Tuning a nanobody against a DUF3343 protein from Gudongella

The starting design is a 122-residue nanobody (VHH), modelled against a DUF3343 domain-containing protein from Gudongella.

Starting nanobody: QVQLVETGGGLVQAGGSLRLSCAASGNTESIQDMGWYRQAPGKQRELVAAIDDDGRTAYADSVQGRFTISRDNAKNAVYLQMNSLTPEDTAVYFCNAWSLRGEGGPRANDYWGQGTQVTVSS

Target, possibly one domain of the full protein: MKREEYGIITFESTHHAMAAESYLKGQGIFTKTIPTPRDITLSCGLSIMIIKDDIERVKEFRSKGDFRSKAIYSLVIEDGNRKLEMLE

Backbone model:
Amino acid sequence: MKREEYGIITFESTHHAMAAESYLKGQGIFTKTIPTPRDITLSCGLSIMIIKDDIERVKEFRSKGDFRSKAIYSLVIEDGNRKLEMLE
Amino acid sequence: QVQLVETGGGLVQAGGSLRLSCAASGNTESIQDMGWYRQAPGKQRELVAAIDDDGRTAYADSVQGRFTISRDNAKNAVYLQMNSLTPEDTAVYFCNAWSLRGEGGPRANDYWGQGTQVTVSS
């Protein structure tokens, strides 16, 4: 079982989540829209998952205001155990 | 590998209801999340509803309160109950399943059905 790392983008609203998905896919970024993980609170019910290699690029888009979001988390999965850590 | 087969599409009058079904086969033990997407002519494919392996659901704003996603893990199936349909719901509906785990990660474990047409007449 290998260690896997992903990014989770959270949002204030589902409208923001859907707009971000459209934007990121238009930039060629692999995204999966998921129900927001239970251990993330005070966020809308839709989140976007991205692969590790795209995290820094997505942070850059966010810092430029290219899409609106609430937070970005790191999700690490190792041997079926998951850890979430807020990145920004 | 996972194969997804959608059924239940068709023509329906505005205000009517339709129930889509999606059956998964193959290496279904690895599936975590399932969902429904739709694509209308000239538009990008968009999320309709998602459901995780714990049964938690999330919906696009345009369908909230009208559509219900559900899943039967014993049958490896996901369903979409669509009520109060309007012509704006006309699209090809696609079943999606994916996993964080497995060889190749989520990019290699992102499975799609062939799509089923839903047409809502006024």

Numbering runs sequentially along each chain, with no antibody scheme applied. All structures and binding outcomes here come from computation, and none has been measured.

The binder's CDR3 lies across the target's strands. Its W98 and L100 cover target Y6, K32, I34 and M49, its P106 and R107 rest on target F30, and its N96 and D110 hold target K32 by a hydrogen bond and a salt bridge. In CDR2, A50 and A58 sit against P35 in a target loop, with binder R56 beside target R38. The framework adds contacts with target T14, M18, S22, T33 and L46.

Each step makes one or more swaps in the template, meaning the best design so far.

1. The thing to know about D to Y at position 110 is that it greatly weakens the predicted interaction. The template's D110 touches target F30 and forms a salt bridge with target K32. The variant cannot be placed reliably, so its contacts are unknown, but losing the charge opposite that lysine is a likely cause. D110 stays.

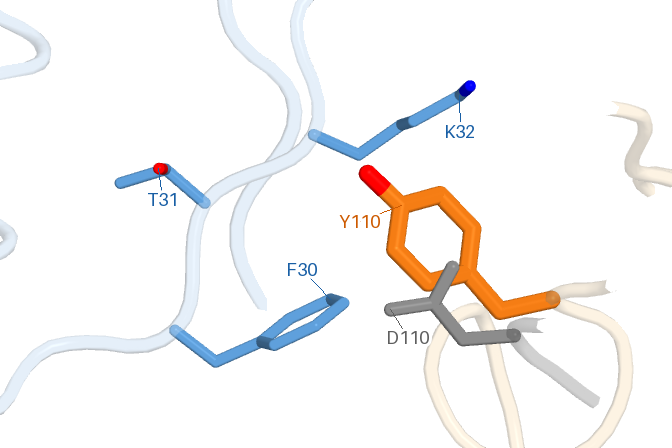
D to Y at position 110 near target F30, T31 and K32, with the old side chain gray, the new one orange and target residues blue. These views use one predicted model apiece and draw its polar contacts as dashes; the description keeps to bonds found in a majority of the models.

2. Carrying L to V at position 100, the binder forms a weaker predicted interaction than the template does. L100 lies against target Y6 and M49, and its backbone hydrogen-bonds to that tyrosine. This variant's pose is also uncertain, though valine may simply be too short for the patch. The leucine is kept.

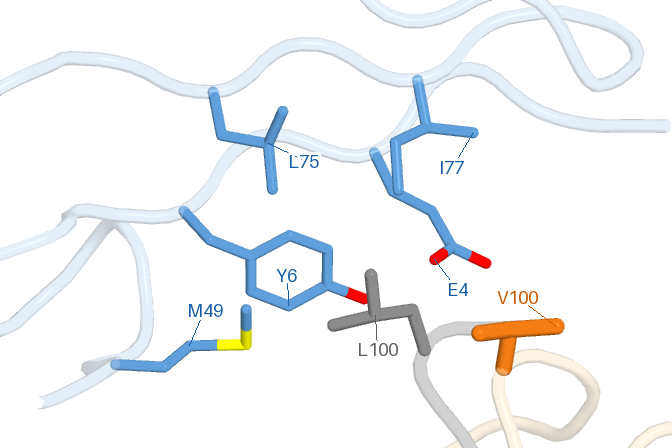
L to V at position 100, laid onto the template's pose, with target Y6, M49 and I77.

3. Bearing D to T at position 33 and R to M at position 56, the binder is predicted to bind more strongly. Binder position 33, in CDR1, only grazes target I34 and P35 either way. M56 gives up the arginine's hydrogen bond to the target T36 backbone but still lies along target R38, and binder D54 gains a backbone hydrogen bond to that residue. Relief of repulsion between two arginines is plausible, although neither swap is isolated here. Both enter the template.

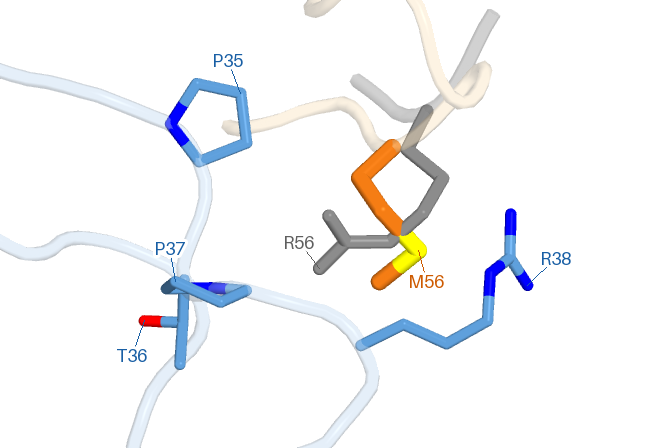
R to M at position 56, beside the target loop from P35 to R38.

4. The thing to know about D to Y at position 52 with M to W at position 56 is that the pair sharply weakens modelled binding. Y52 touches target P35 as the aspartate does. W56 leaves target R38 for P35, T36 and G45, and binder D54 loses its backbone bond to that arginine. Two added rings may be more than this part of CDR2 can fit. Neither is kept.

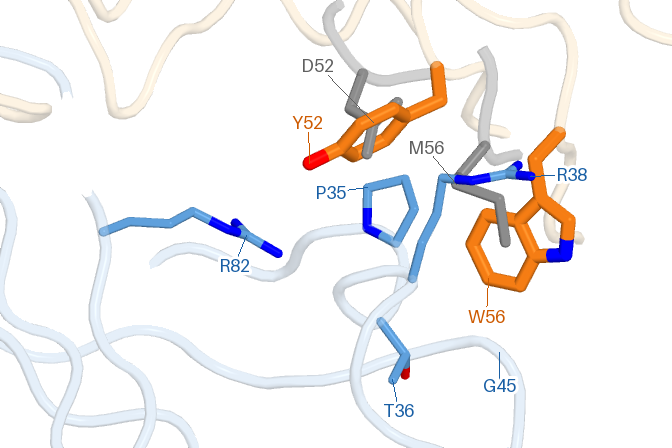
M to W at position 56 and D to Y at position 52, with target P35, T36, R38 and G45.

5. With M to K at position 56, the computed interaction is weaker than the template's. Lysine contacts target P35 and T36 and bonds to the latter's backbone, but drops the methionine's packing against target R38. This suggests that a positive side chain is a poor neighbour for that arginine, even when it adds a hydrogen bond. M56 stays.

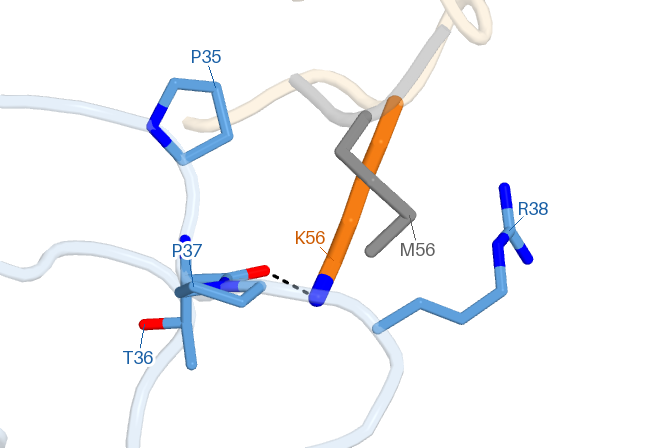
M to K at position 56, with target P35, T36 and R38.

6. Bearing P to M at position 106, the binder has about the same predicted affinity. Methionine keeps the proline's contacts with target Y6 and F30 and extends to M49, I50 and I51, while binder D52 slips off target P35. The wider reach brings no clear benefit, so the template keeps proline.

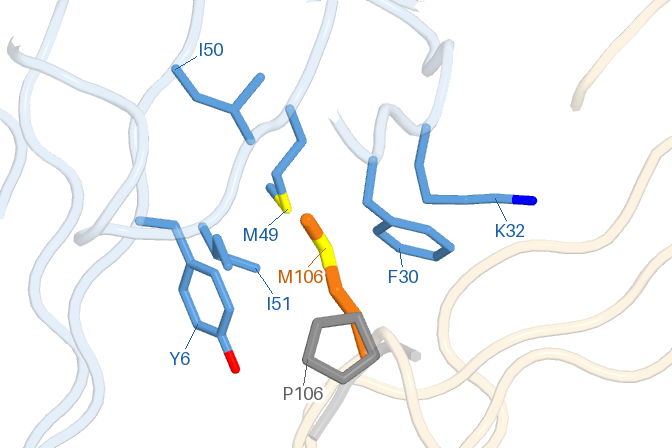
P to M at position 106, among target Y6, F30, M49 and I51.

7. The point about P to S at position 106 is that it weakens the predicted interaction. Serine only brushes target Y6, and both it and binder R107 are off target F30. Since methionine is tolerated, the position probably needs nonpolar surface more than proline's rigidity. The swap is dropped.

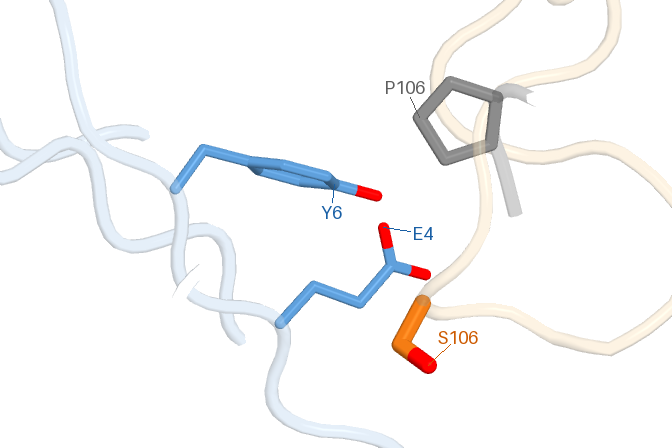
P to S at position 106, with the old binder laid onto the new pose near target E4 and Y6.

8. Carrying R to L at position 101, the binder forms a stronger predicted interaction than the template. The arginine makes only glancing contact with target E4, and the leucine does much the same with target K2 and E4, so the contacts do not explain the gain. L101 is carried forward.

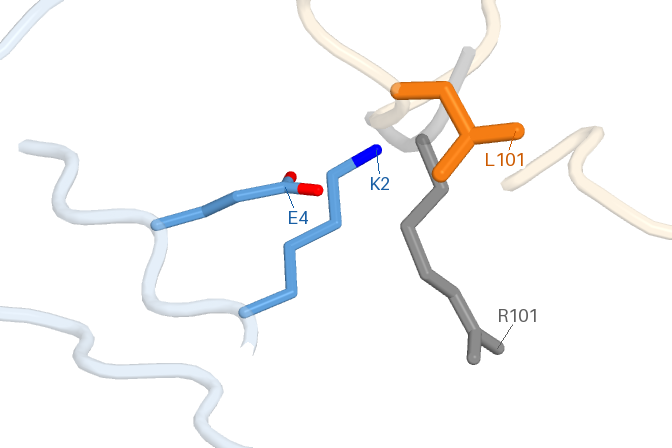
R to L at position 101, near target K2 and E4.

9. With L to I at position 100, the binder is expected to bind about as strongly as before. In this template, leucine touches target Y6 and I77. Isoleucine keeps the tyrosine contact and adds a backbone hydrogen bond to it, but loses target I77. A nonpolar side chain of equal size seems to serve, and L100 remains.

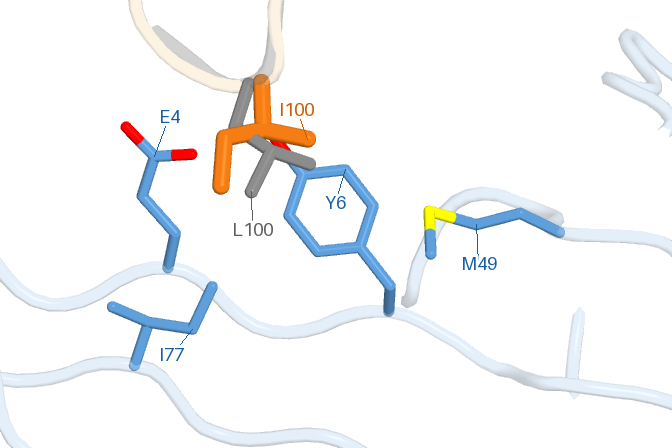
L to I at position 100, with target Y6, M49 and I77.

10. The thing to know about W to F at position 98 is that it strengthens the modelled interaction. Both rings sit against target F30, K32 and M49. The gains appear elsewhere: binder Y37 hydrogen-bonds to target K32, and binder D53 forms a salt bridge with target R82. The smaller ring may let the surrounding surfaces settle together. F98 joins the template.

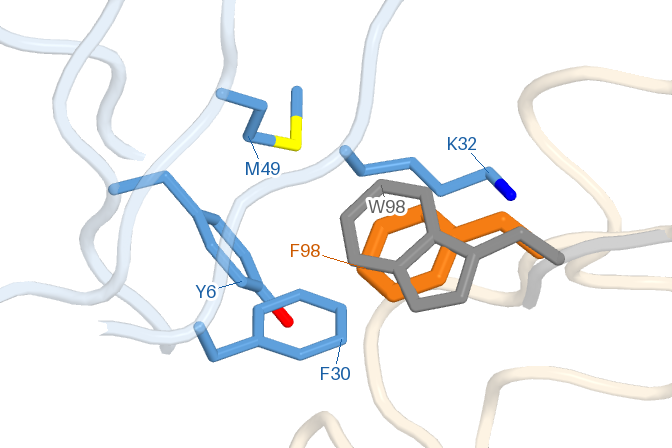
W to F at position 98, among target Y6, F30, K32 and M49.

11. Carrying D to N at position 53, the binder falls below the template in predicted binding. Asparagine has nearly the same shape but no charge, and the salt bridge to target R82 gives way to no lasting contact. Binder D54 also loses a salt bridge that it makes with target R38 in the template. The charge appears to matter, and D53 stays.

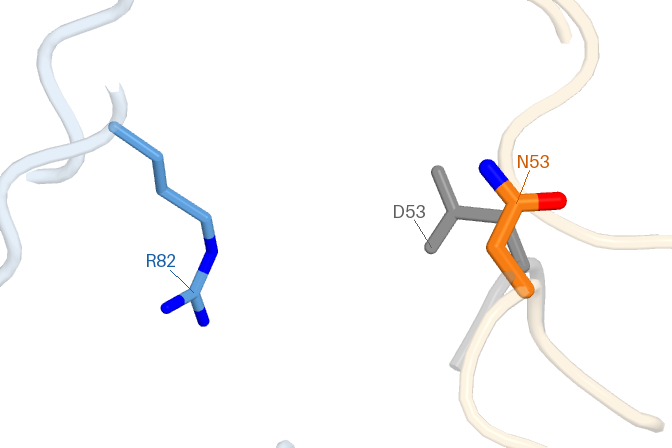
D to N at position 53, with target R82.

12. Bearing D to S at position 53, the binder is predicted to bind less strongly. Serine also fails to hold target R82, and a new contact between binder L47 and target T33 does not compensate. Two neutral polar replacements now point to the value of the carboxylate. The template is unchanged.

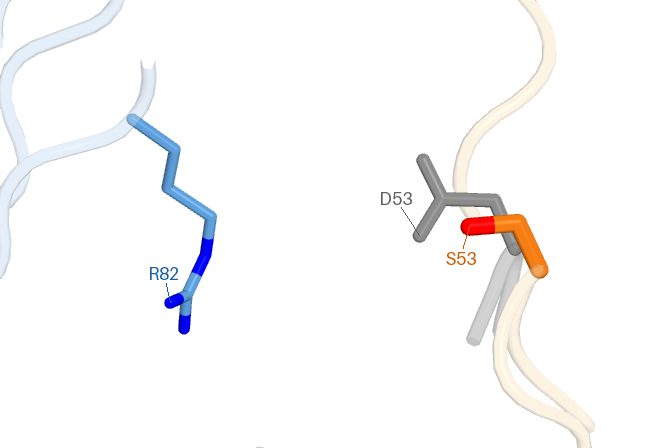
D to S at position 53, with target R82.

13. What to know about M to R at position 56 with L to R at position 101 is that they greatly weaken the predicted interaction. R56 regains its bond to the target T36 backbone but again puts positive charge beside target R38. R101 forms a salt bridge with target E4, giving up the backbone bond to it and the target I77 contact that leucine now makes. Binder D53 and D54 lose their salt bridges, and binder Y37 its hydrogen bond. The new ion pair apparently cannot cover those losses, and both swaps are dropped.

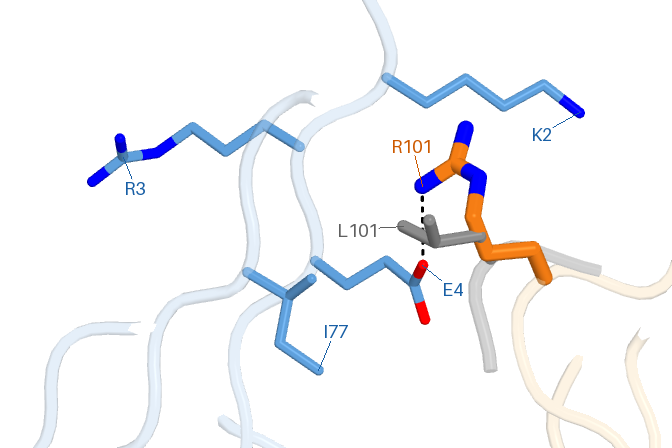
L to R at position 101, with target K2, E4 and I77.

14. With D to S at position 110, the computed interaction is weaker than the template's. Serine hardly reaches target K32 and cannot form the salt bridge, while binder L101 loses its backbone bond to target E4 and its contact with target I77. Both a small and a large neutral residue have cost predicted binding here, which argues that the charge counts. D110 is retained.

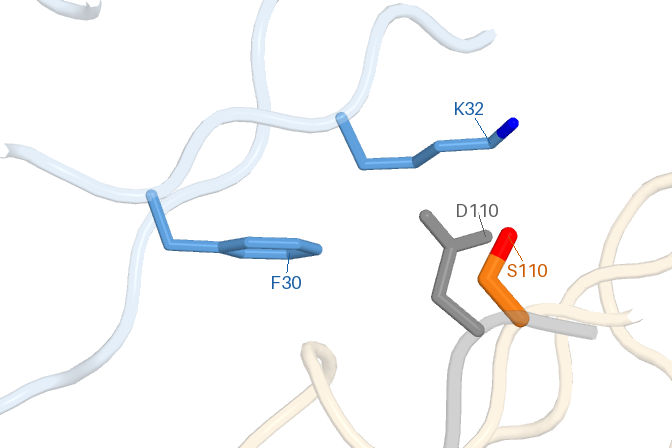
D to S at position 110, beside target F30 and K32.

15. Bearing L to W at position 100, the binder is predicted to bind far less strongly. Tryptophan keeps the leucine's contacts with target Y6, M49 and I77 and adds I34 and L75. However, binder D53 loses its bridge to target R82, and binder L101 its backbone bond to target E4. The large ring probably makes room for itself at the expense of the wider fit. Leucine stays.

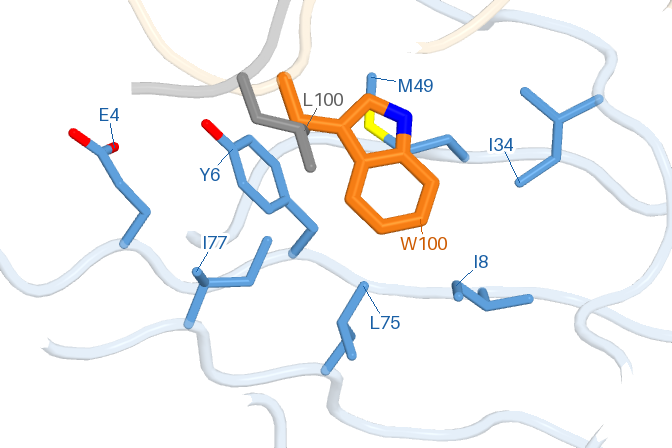
L to W at position 100, among target Y6, I34, M49, L75 and I77.

16. The thing about T to W at position 33 is that it weakens modelled binding. The binder's threonine now rests on target I34, and tryptophan reaches target M49 as well. Meanwhile binder Y37, D52 and D53 lose their respective interactions with target K32, P35 and R82. Bulk in CDR1 may displace its neighbours, and the template keeps threonine.

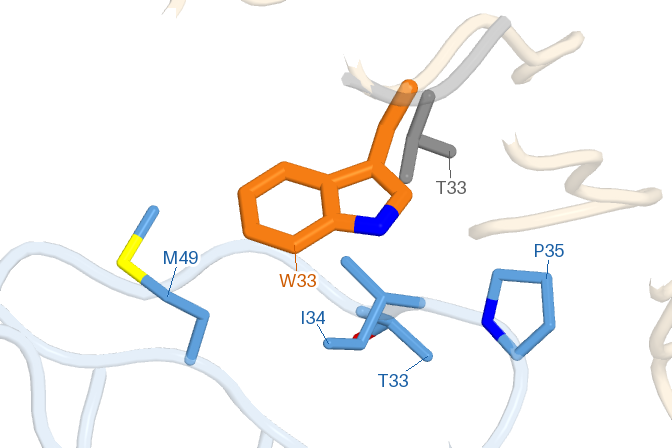
T to W at binder position 33, with target I34, P35 and M49.

17. Carrying T to L at position 33 and L to F at position 101, the binder forms a weaker predicted interaction than the template. L33 touches target K32 as well as I34. F101 adds target K2 but loses the backbone bond to target E4. The same binder Y37, D52 and D53 interactions vanish as in step 16, hinting at crowding from position 33, though the two effects cannot be separated. Neither swap is kept.

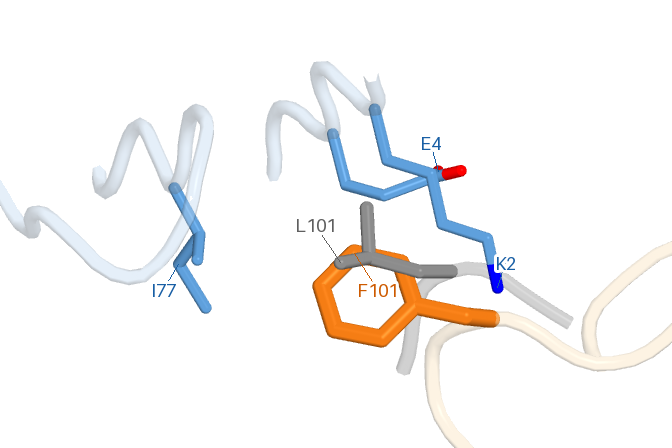
L to F at position 101, with target K2, E4 and I77.

18. Bearing N to Q at position 96 and L to I at position 100, the binder is expected to bind much less strongly. I100 still covers target Y6, M49 and I77. Q96 loses the asparagine's hydrogen bond to target K32, and that lysine also loses its bond from binder Y37 and its packing with binder D110. Isoleucine made little difference on an earlier template, so the longer amide is the likelier cause. The template stands.

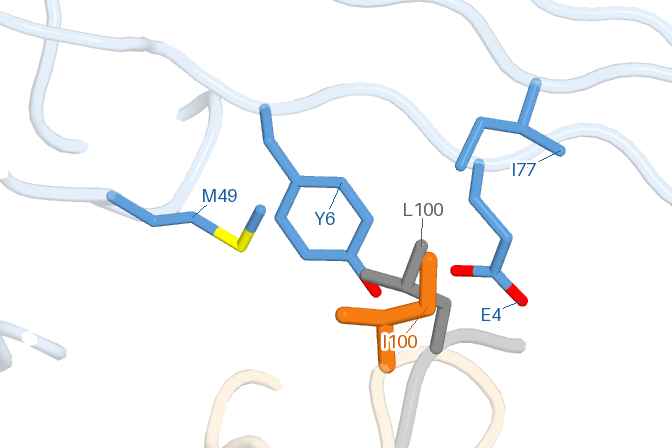
L to I at position 100, with target E4, Y6, M49 and I77.

19. The thing to know about T to F at position 57 is that it leaves predicted binding essentially alone. Either side chain only skims target P35, so the ring seems to have little to engage at this CDR2 position. Threonine stays.

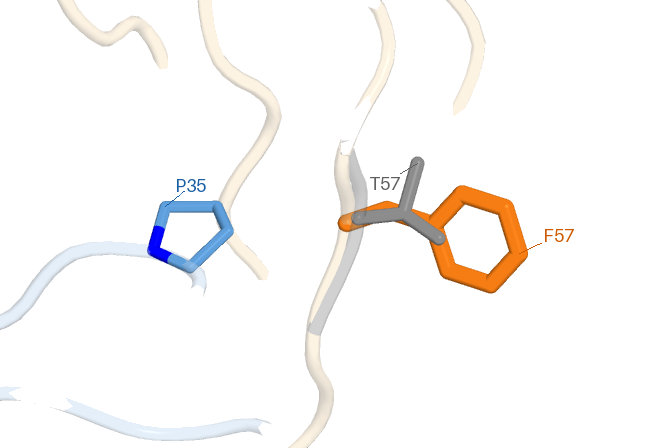
T to F at position 57, near target P35.

The best design overall is the template from step 10, predicted to bind far better than the start. It carries D to T at position 33, R to M at position 56, W to F at position 98 and R to L at position 101.

Final nanobody: QVQLVETGGGLVQAGGSLRLSCAASGNTESIQTMGWYRQAPGKQRELVAAIDDDGMTAYADSVQGRFTISRDNAKNAVYLQMNSLTPEDTAVYFCNAFSLLGEGGPRANDYWGQGTQVTVSS

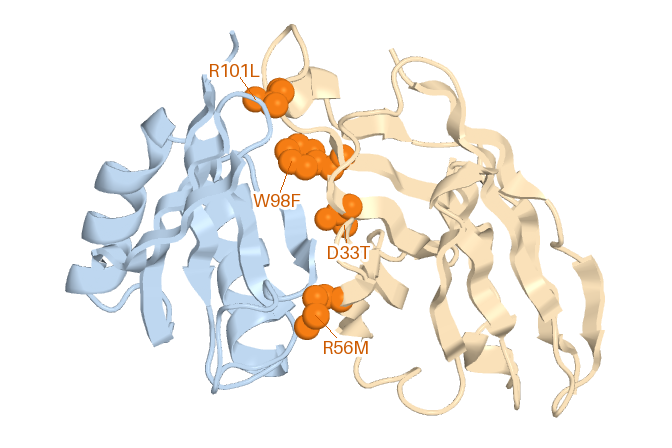
The whole final complex, with the target pale blue, the binder pale orange and side chains that differ from the start as orange spheres.

So what does this target want? The predictions favor moderately sized nonpolar side chains in CDR3. Binder F98 sits over target F30, K32 and M49, leucine or isoleucine at 100 covers the patch around target Y6, and binder L101 lies against target E4 and I77. Proline or methionine at 106 maintains contact with target F30.

Around that packing, they favor polar partners for the target's positive charges. Binder Y37, N96 and D110 converge on target K32, binder D53 pairs with target R82, and binder D54 pairs with target R38, alongside the binder's neutral M56.

The predictions argue against neutralizing binder position 53 or 110, placing a positive charge at 56 or 101, shrinking 100 or 106, or adding bulk at 33 or 100. Aromatics at 52, 56 and 101 and glutamine at 96 are suspect too, though they appear only in paired swaps. In these models, a side chain that preserves the surrounding salt bridges and hydrogen bonds generally fares better than a larger one that touches more of the target.